Designing a nanobody against a PIN domain protein from Caenispirillum bisanense

Target: MLSADTNVLLRYVLKDDEAQFDVVKPLLEGDEPFFISNIVFCELVWTLRRAYKIPKRDVAAVVRTLVGMDSTRCDDDAVGVALAFMDAGGDFADAMVAVEAGRAGAACLYTFDRGFARRADPAVCRVELLEA

Starting nanobody: QVQLQESGGGLVQAGGSLRLSCAASGTTIKNLPLGWYRQAPGKEREFVATIVPRFPPNYADSVKGRFTISRDNAKNTVYLQMNSLKPEDTAVYYCAVIRVGDGSGGDYEIYWGQGTQVTVSS

The site spans target helix residues such as N7, L10, R11, V13, E18, W46, T47, A51, Y52, D58 and V62, and loop residues including K15, D16, K53, I54 and P55. All three of the nanobody's CDR loops reach it. Both chains are numbered sequentially, without an antibody numbering scheme.

Every structure and ranking here comes from computer prediction rather than experiment. Each round makes replacements in the binder and compares the variant with the parent, the best design so far.

Round 1. What do N31W and V52Y do? Result: The variant ranks far lower. In the parent, binder N31 in CDR1 lies against target D16 and hydrogen-bonds to E18, while binder V52 in CDR2 rests on target Y52. Aromatic rings may crowd these spots, but the variant has no reliable placement to inspect.

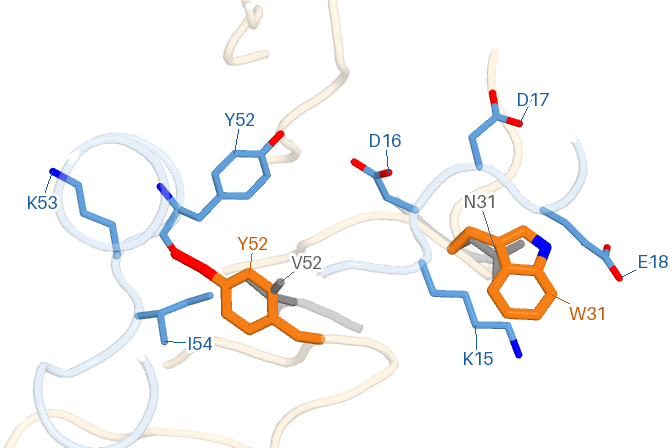
N31W and V52Y near target D16, E18 and Y52, with old side chains gray, new ones orange and target residues blue. In every panel, a dashed line is a polar contact in that particular model; the text goes by what most predictions agree on, which may be fewer bonds.

Round 2. How do P33L and F55R fare? Result: They rank far lower, with no dependable binding geometry. Binder P33 in CDR1 ordinarily touches target D16 and Y52, and F55 in CDR2 covers target V13, L14, I54, D58 and V62. A charge plausibly suits that mostly nonpolar patch poorly, though the leucine may also contribute.

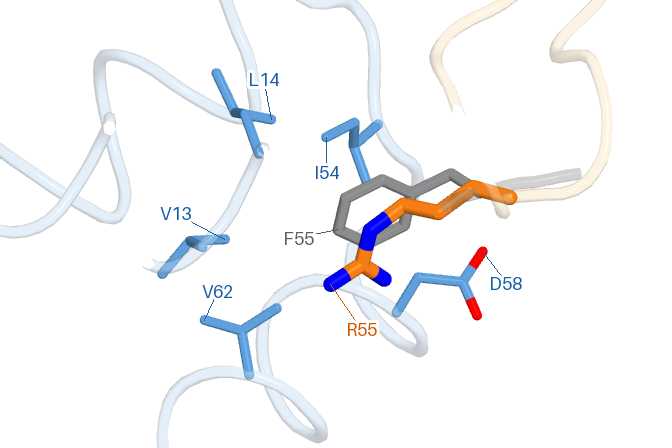
F55R, overlaid on the parent's pose, with target V13, L14, I54, D58 and V62.

Round 3. What follows from T50D and V100S? Result: The design ranks much lower, and its position is uncertain. The parent sets CDR2's T50 against target K53 and CDR3's V100 against target L10, T47 and Y52. Serine gives up nonpolar surface, and any attraction between the aspartate and target K53 does not save the pair.

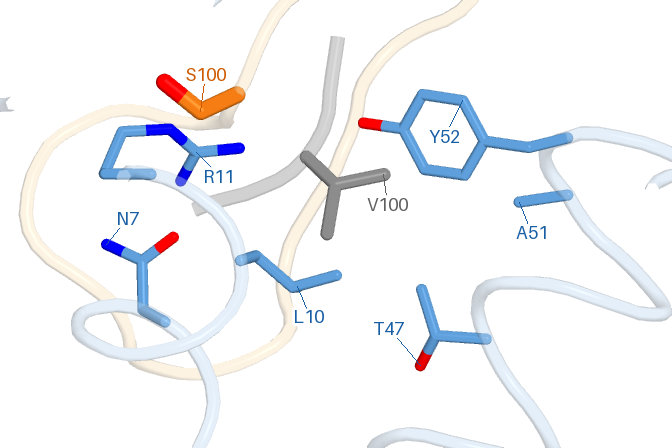
V100S with target L10, T47 and Y52.

Round 4. What about V52Y with V100L? Result: This pair ranks far lower and cannot be placed with confidence. Both binder valines contact target Y52 in the parent, so enlarging them may crowd its ring. V52Y has now appeared in two steep drops, but never alone.

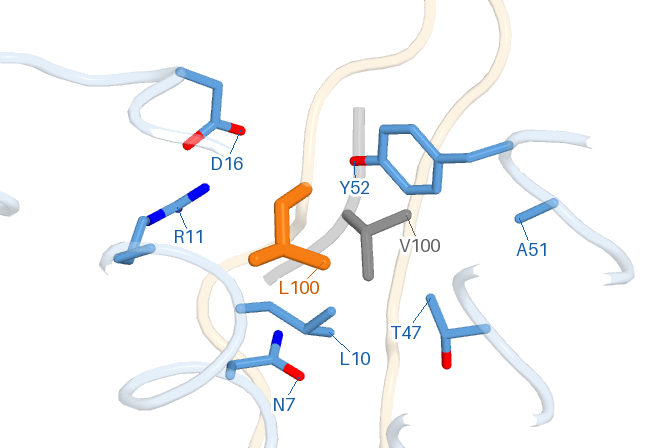
V100L with target L10, T47, A51 and Y52.

Round 5. Where do L32Y and Y108F leave the design? Result: It ranks far below the parent, without a trustworthy pose. Binder L32 in CDR1 only grazes target D16, while Y108 in CDR3 leans on target W46 and A51. Added bulk at 32 could disturb the loop, or the hydroxyl at 108 could matter; the contacts cannot decide.

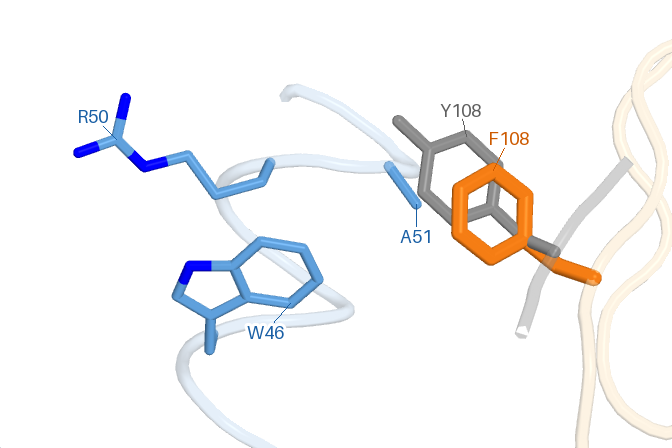
Y108F with target W46, R50 and A51.

Round 6. What happens with T50S and V100I? Result: The variant ranks far lower, and no clear docking emerges. Binder position 50, against target K53, loses a methyl group, and position 100, against target L10, T47 and Y52, gains one. The old contacts do not explain so large an effect from such small changes.

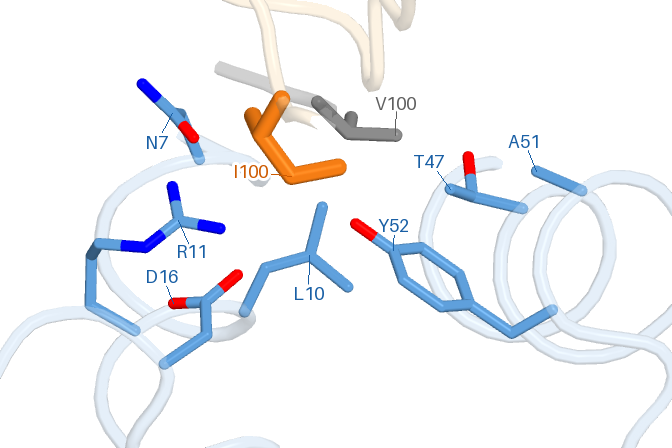
V100I with target L10, T47 and Y52.

Round 7. How do P53R and I98K compare? Result: The design ranks higher and becomes the parent. Binder P53 in CDR2 hardly reached target L14; arginine forms a salt bridge with target E18 and hydrogen-bonds to the backbone of K15, despite that lysine's nearby positive charge. In CDR3, binder K98 keeps isoleucine's contact with target Y52 and adds a hydrogen bond to the A51 backbone. These polar links may outweigh a few lost packing contacts, though neither replacement is tested alone.

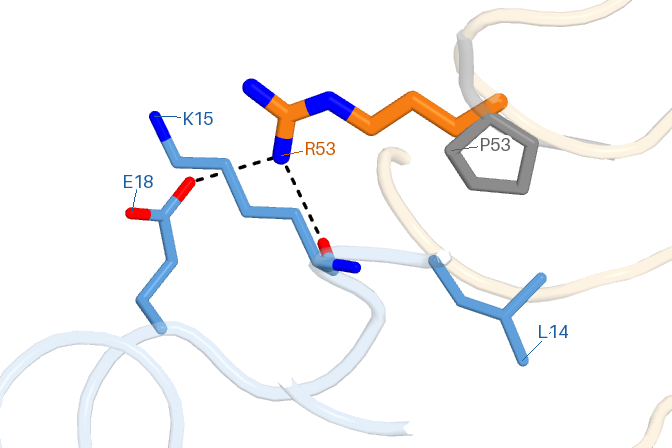
P53R with target L14, K15 and E18.

Round 8. What is the effect of T50P and D107N? Result: Together they rank far lower. Binder P50 still touches target K53, but N107 in CDR3 loses the aspartate's hydrogen bond to target N7. Binder K98 also slips off target Y52, and F55 off V13. The missing bond or a proline-distorted strand could be responsible.

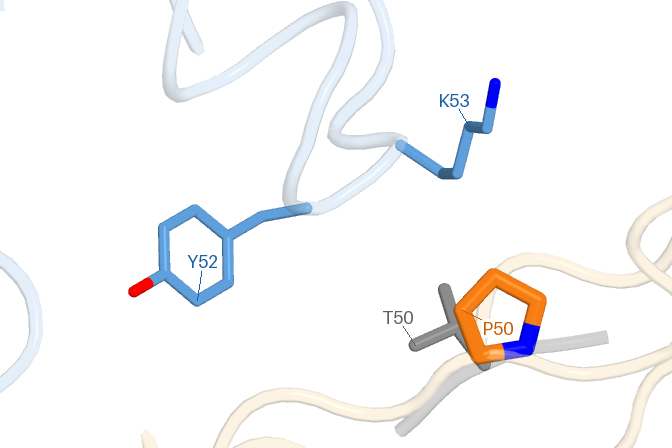
T50P with target Y52 and K53.

Round 9. What comes of F55K and N58D? Result: The variant ranks far lower and finds no convincing pose. In the parent's CDR2, F55 covers target V13, I54, D58 and V62, and N58 hydrogen-bonds to the target K53 backbone and touches P55. Aspartate cannot donate such a bond, and a positive charge again displaces the ring, so either change could hurt.

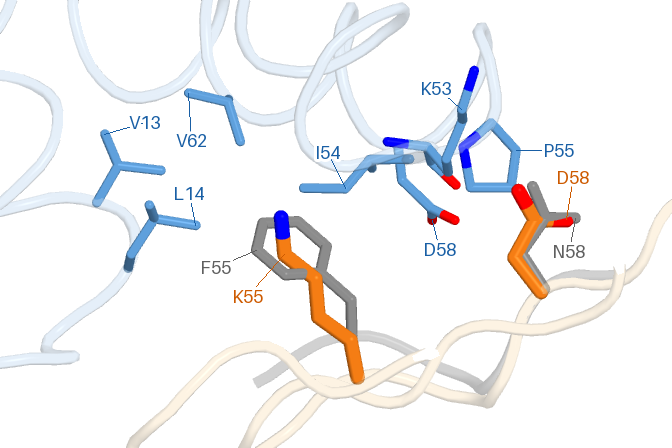
F55K and N58D, overlaid on the parent's pose, with target V13, K53, I54, P55, D58 and V62.

Round 10. How does the design respond to P33G and R54G? Result: It ranks higher, and both glycines join R53 and K98 in the parent. Binder position 33 now only brushes target Y52, position 54 in CDR2 gives up hydrogen bonds to the target Y12 and V13 backbone, and binder R53 loses its salt bridge. Yet binder V100 gains packing on target N7 and L10 and a backbone hydrogen bond to R11. The glycines may let the nanobody settle with CDR3 better seated.

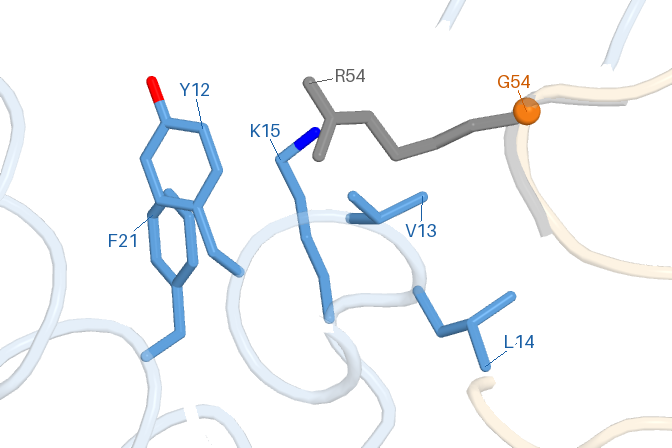
R54G with target Y12, V13, L14 and K15.

Round 11. What do G101A and G103V bring? Result: The design ranks much lower. Both CDR3 glycines made backbone hydrogen bonds to target N7. Now binder A101 scarcely meets N7, V103 simply packs against target T6 and N7, and binder V100 loses several contacts. Side chains here probably disturb the loop's close fit.

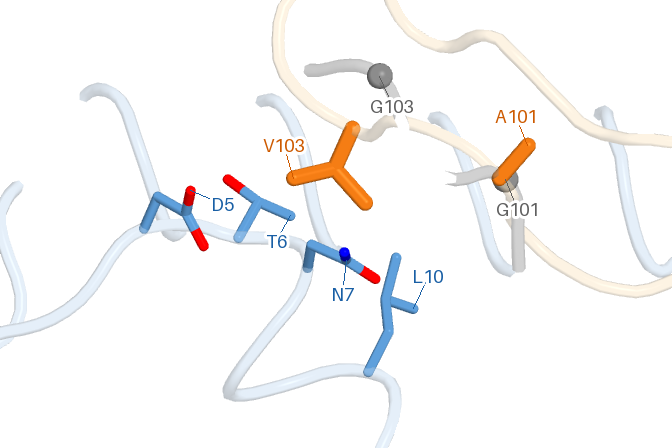
G101A and G103V, with the parent overlaid on the new pose, beside target D5, T6, N7 and L10.

Round 12. What changes with V100I and G101T? Result: The variant ranks about level with the parent, which stays. Binder I100 keeps valine's contacts and adds target L14 and Y52 packing. T101 retains the backbone bond to target N7, although binder G105 loses its own. Gains and losses may cancel. In this setting isoleucine is tolerated, and 101 need not be glycine.

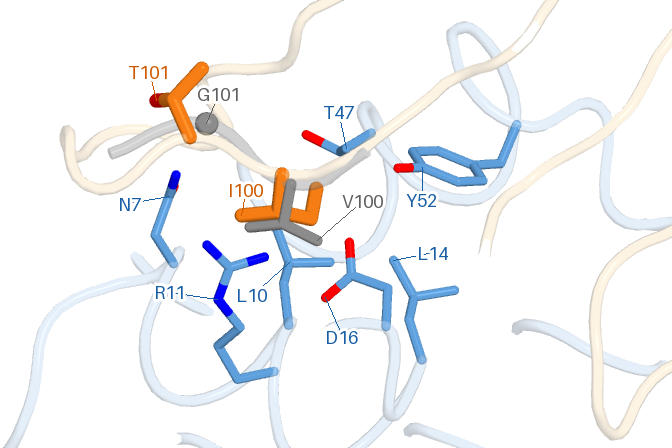
V100I and G101T with target N7, L10, R11, L14, D16 and Y52.

Round 13. Where do N31E and G103S land? Result: They rank lower. Binder S103 preserves the backbone bond to target N7. Binder E31 still touches target D16 but now puts its negative charge beside E18, and binder R99 comes close to the similarly charged target R11. Repulsion is a reasonable explanation, though unproven.

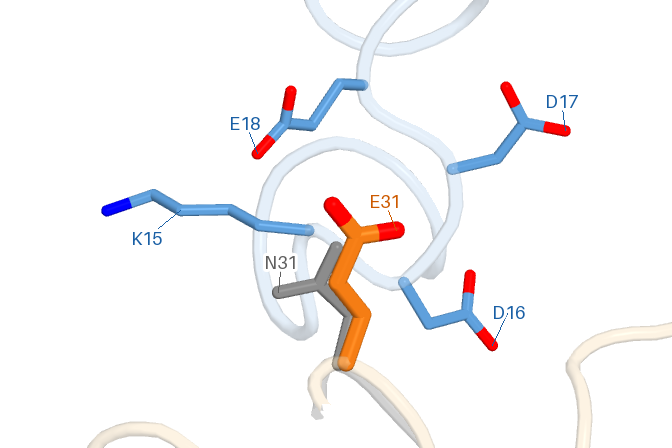
N31E with target K15, D16, D17 and E18.

Round 14. How do R99K and V100Y turn out? Result: The pair ranks far lower. Binder R99 in CDR3 only skimmed target D16 and Y52, and lysine makes no lasting contact. Y100 still packs on target N7, L10 and R11 but loses valine's backbone bonds to R11, D16 and Y52. Binder D102's salt bridge to R11 and the bonds from G101 and G103 to N7 also vanish, suggesting that the ring pushes the loop out of place.

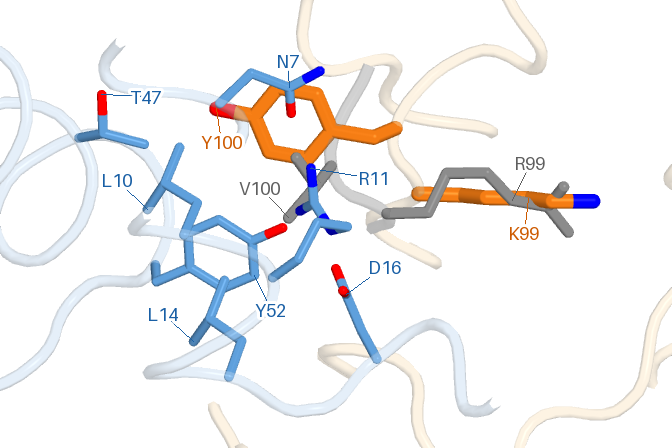
V100Y and R99K with target N7, L10, R11, D16 and Y52.

Round 15. What results from N31Y and V52L? Result: This variant ranks far lower. Binder Y31 keeps its contact with target D16 and adds a hydrogen bond to E18, while L52 touches target Y52 and I54 just as valine did. The contacts do not account for the drop, although every enlargement tried at either position accompanies a lower rank.

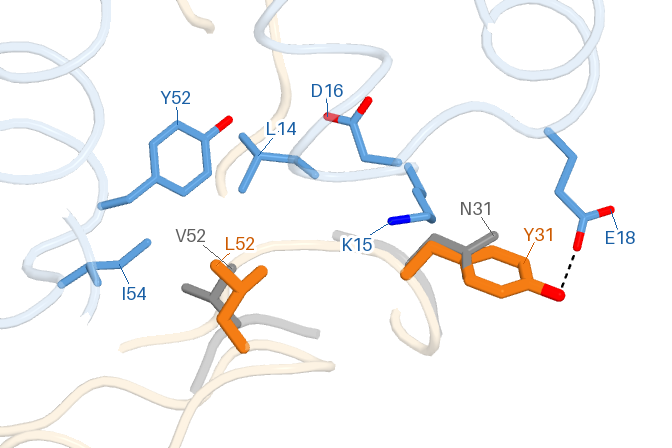
N31Y and V52L with target D16, E18, Y52 and I54.

Round 16. What do R53H and D107S do? Result: The design ranks lower. Binder R53 had only faint contact with target K15 and E18, and histidine has none that persists. Binder S107 hydrogen-bonds to target T47 in place of the backbone bond to N7. The binder's D102 salt bridge to target R11 and G103 bond to N7 disappear too, so a loosened CDR3 may be the cost.

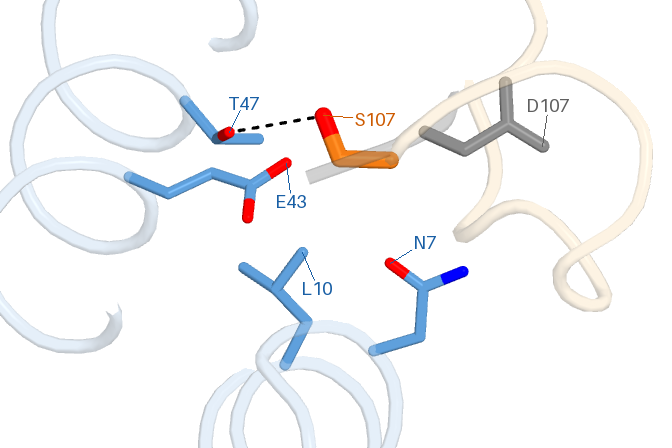
D107S with target N7, L10, E43 and T47.

The best design is the one from round 10, carrying P33G, P53R, R54G and I98K. It ranks far higher than the starting nanobody, and its interface is predicted with confidence.

Final nanobody: QVQLQESGGGLVQAGGSLRLSCAASGTTIKNLGLGWYRQAPGKEREFVATIVRGFPPNYADSVKGRFTISRDNAKNTVYLQMNSLKPEDTAVYYCAVKRVGDGSGGDYEIYWGQGTQVTVSS

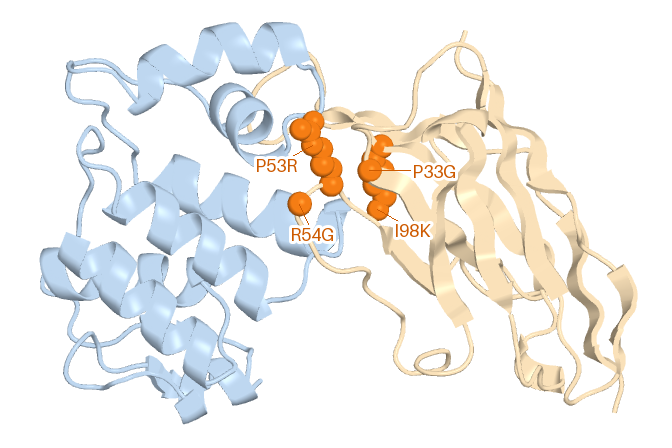
The whole final complex, with the target pale blue, the binder pale orange and side chains that differ from the start as orange spheres.

What does this target want from a binder? The predictions favor a close-fitting CDR3, with glycines at 101, 103, 105 and 106 and D107 offering backbone hydrogen bonds to target N7, and D102 pairing with target R11. Binder position 100 suits a compact, branched, nonpolar side chain against target L10 and R11: valine, or isoleucine in the later setting. Binder K98 and Y108 meet target A51.

In CDR2, they favor keeping T50 against target K53, V52 against target Y52 and I54, aromatic F55 over target I54 and V62, and N58 bonded to the target K53 backbone. Glycines at binder 33 and 54 are favored as a pair, as are R53 and K98, although R53 ends with little direct contact.

The predictions argue against bulky residues at binder 31, 52 and 103, tyrosine or serine at 100, positive charge at 55, an acid facing target E18, and replacing T50 or D107. Since replacements always come in pairs, these warnings about individual positions remain inferences.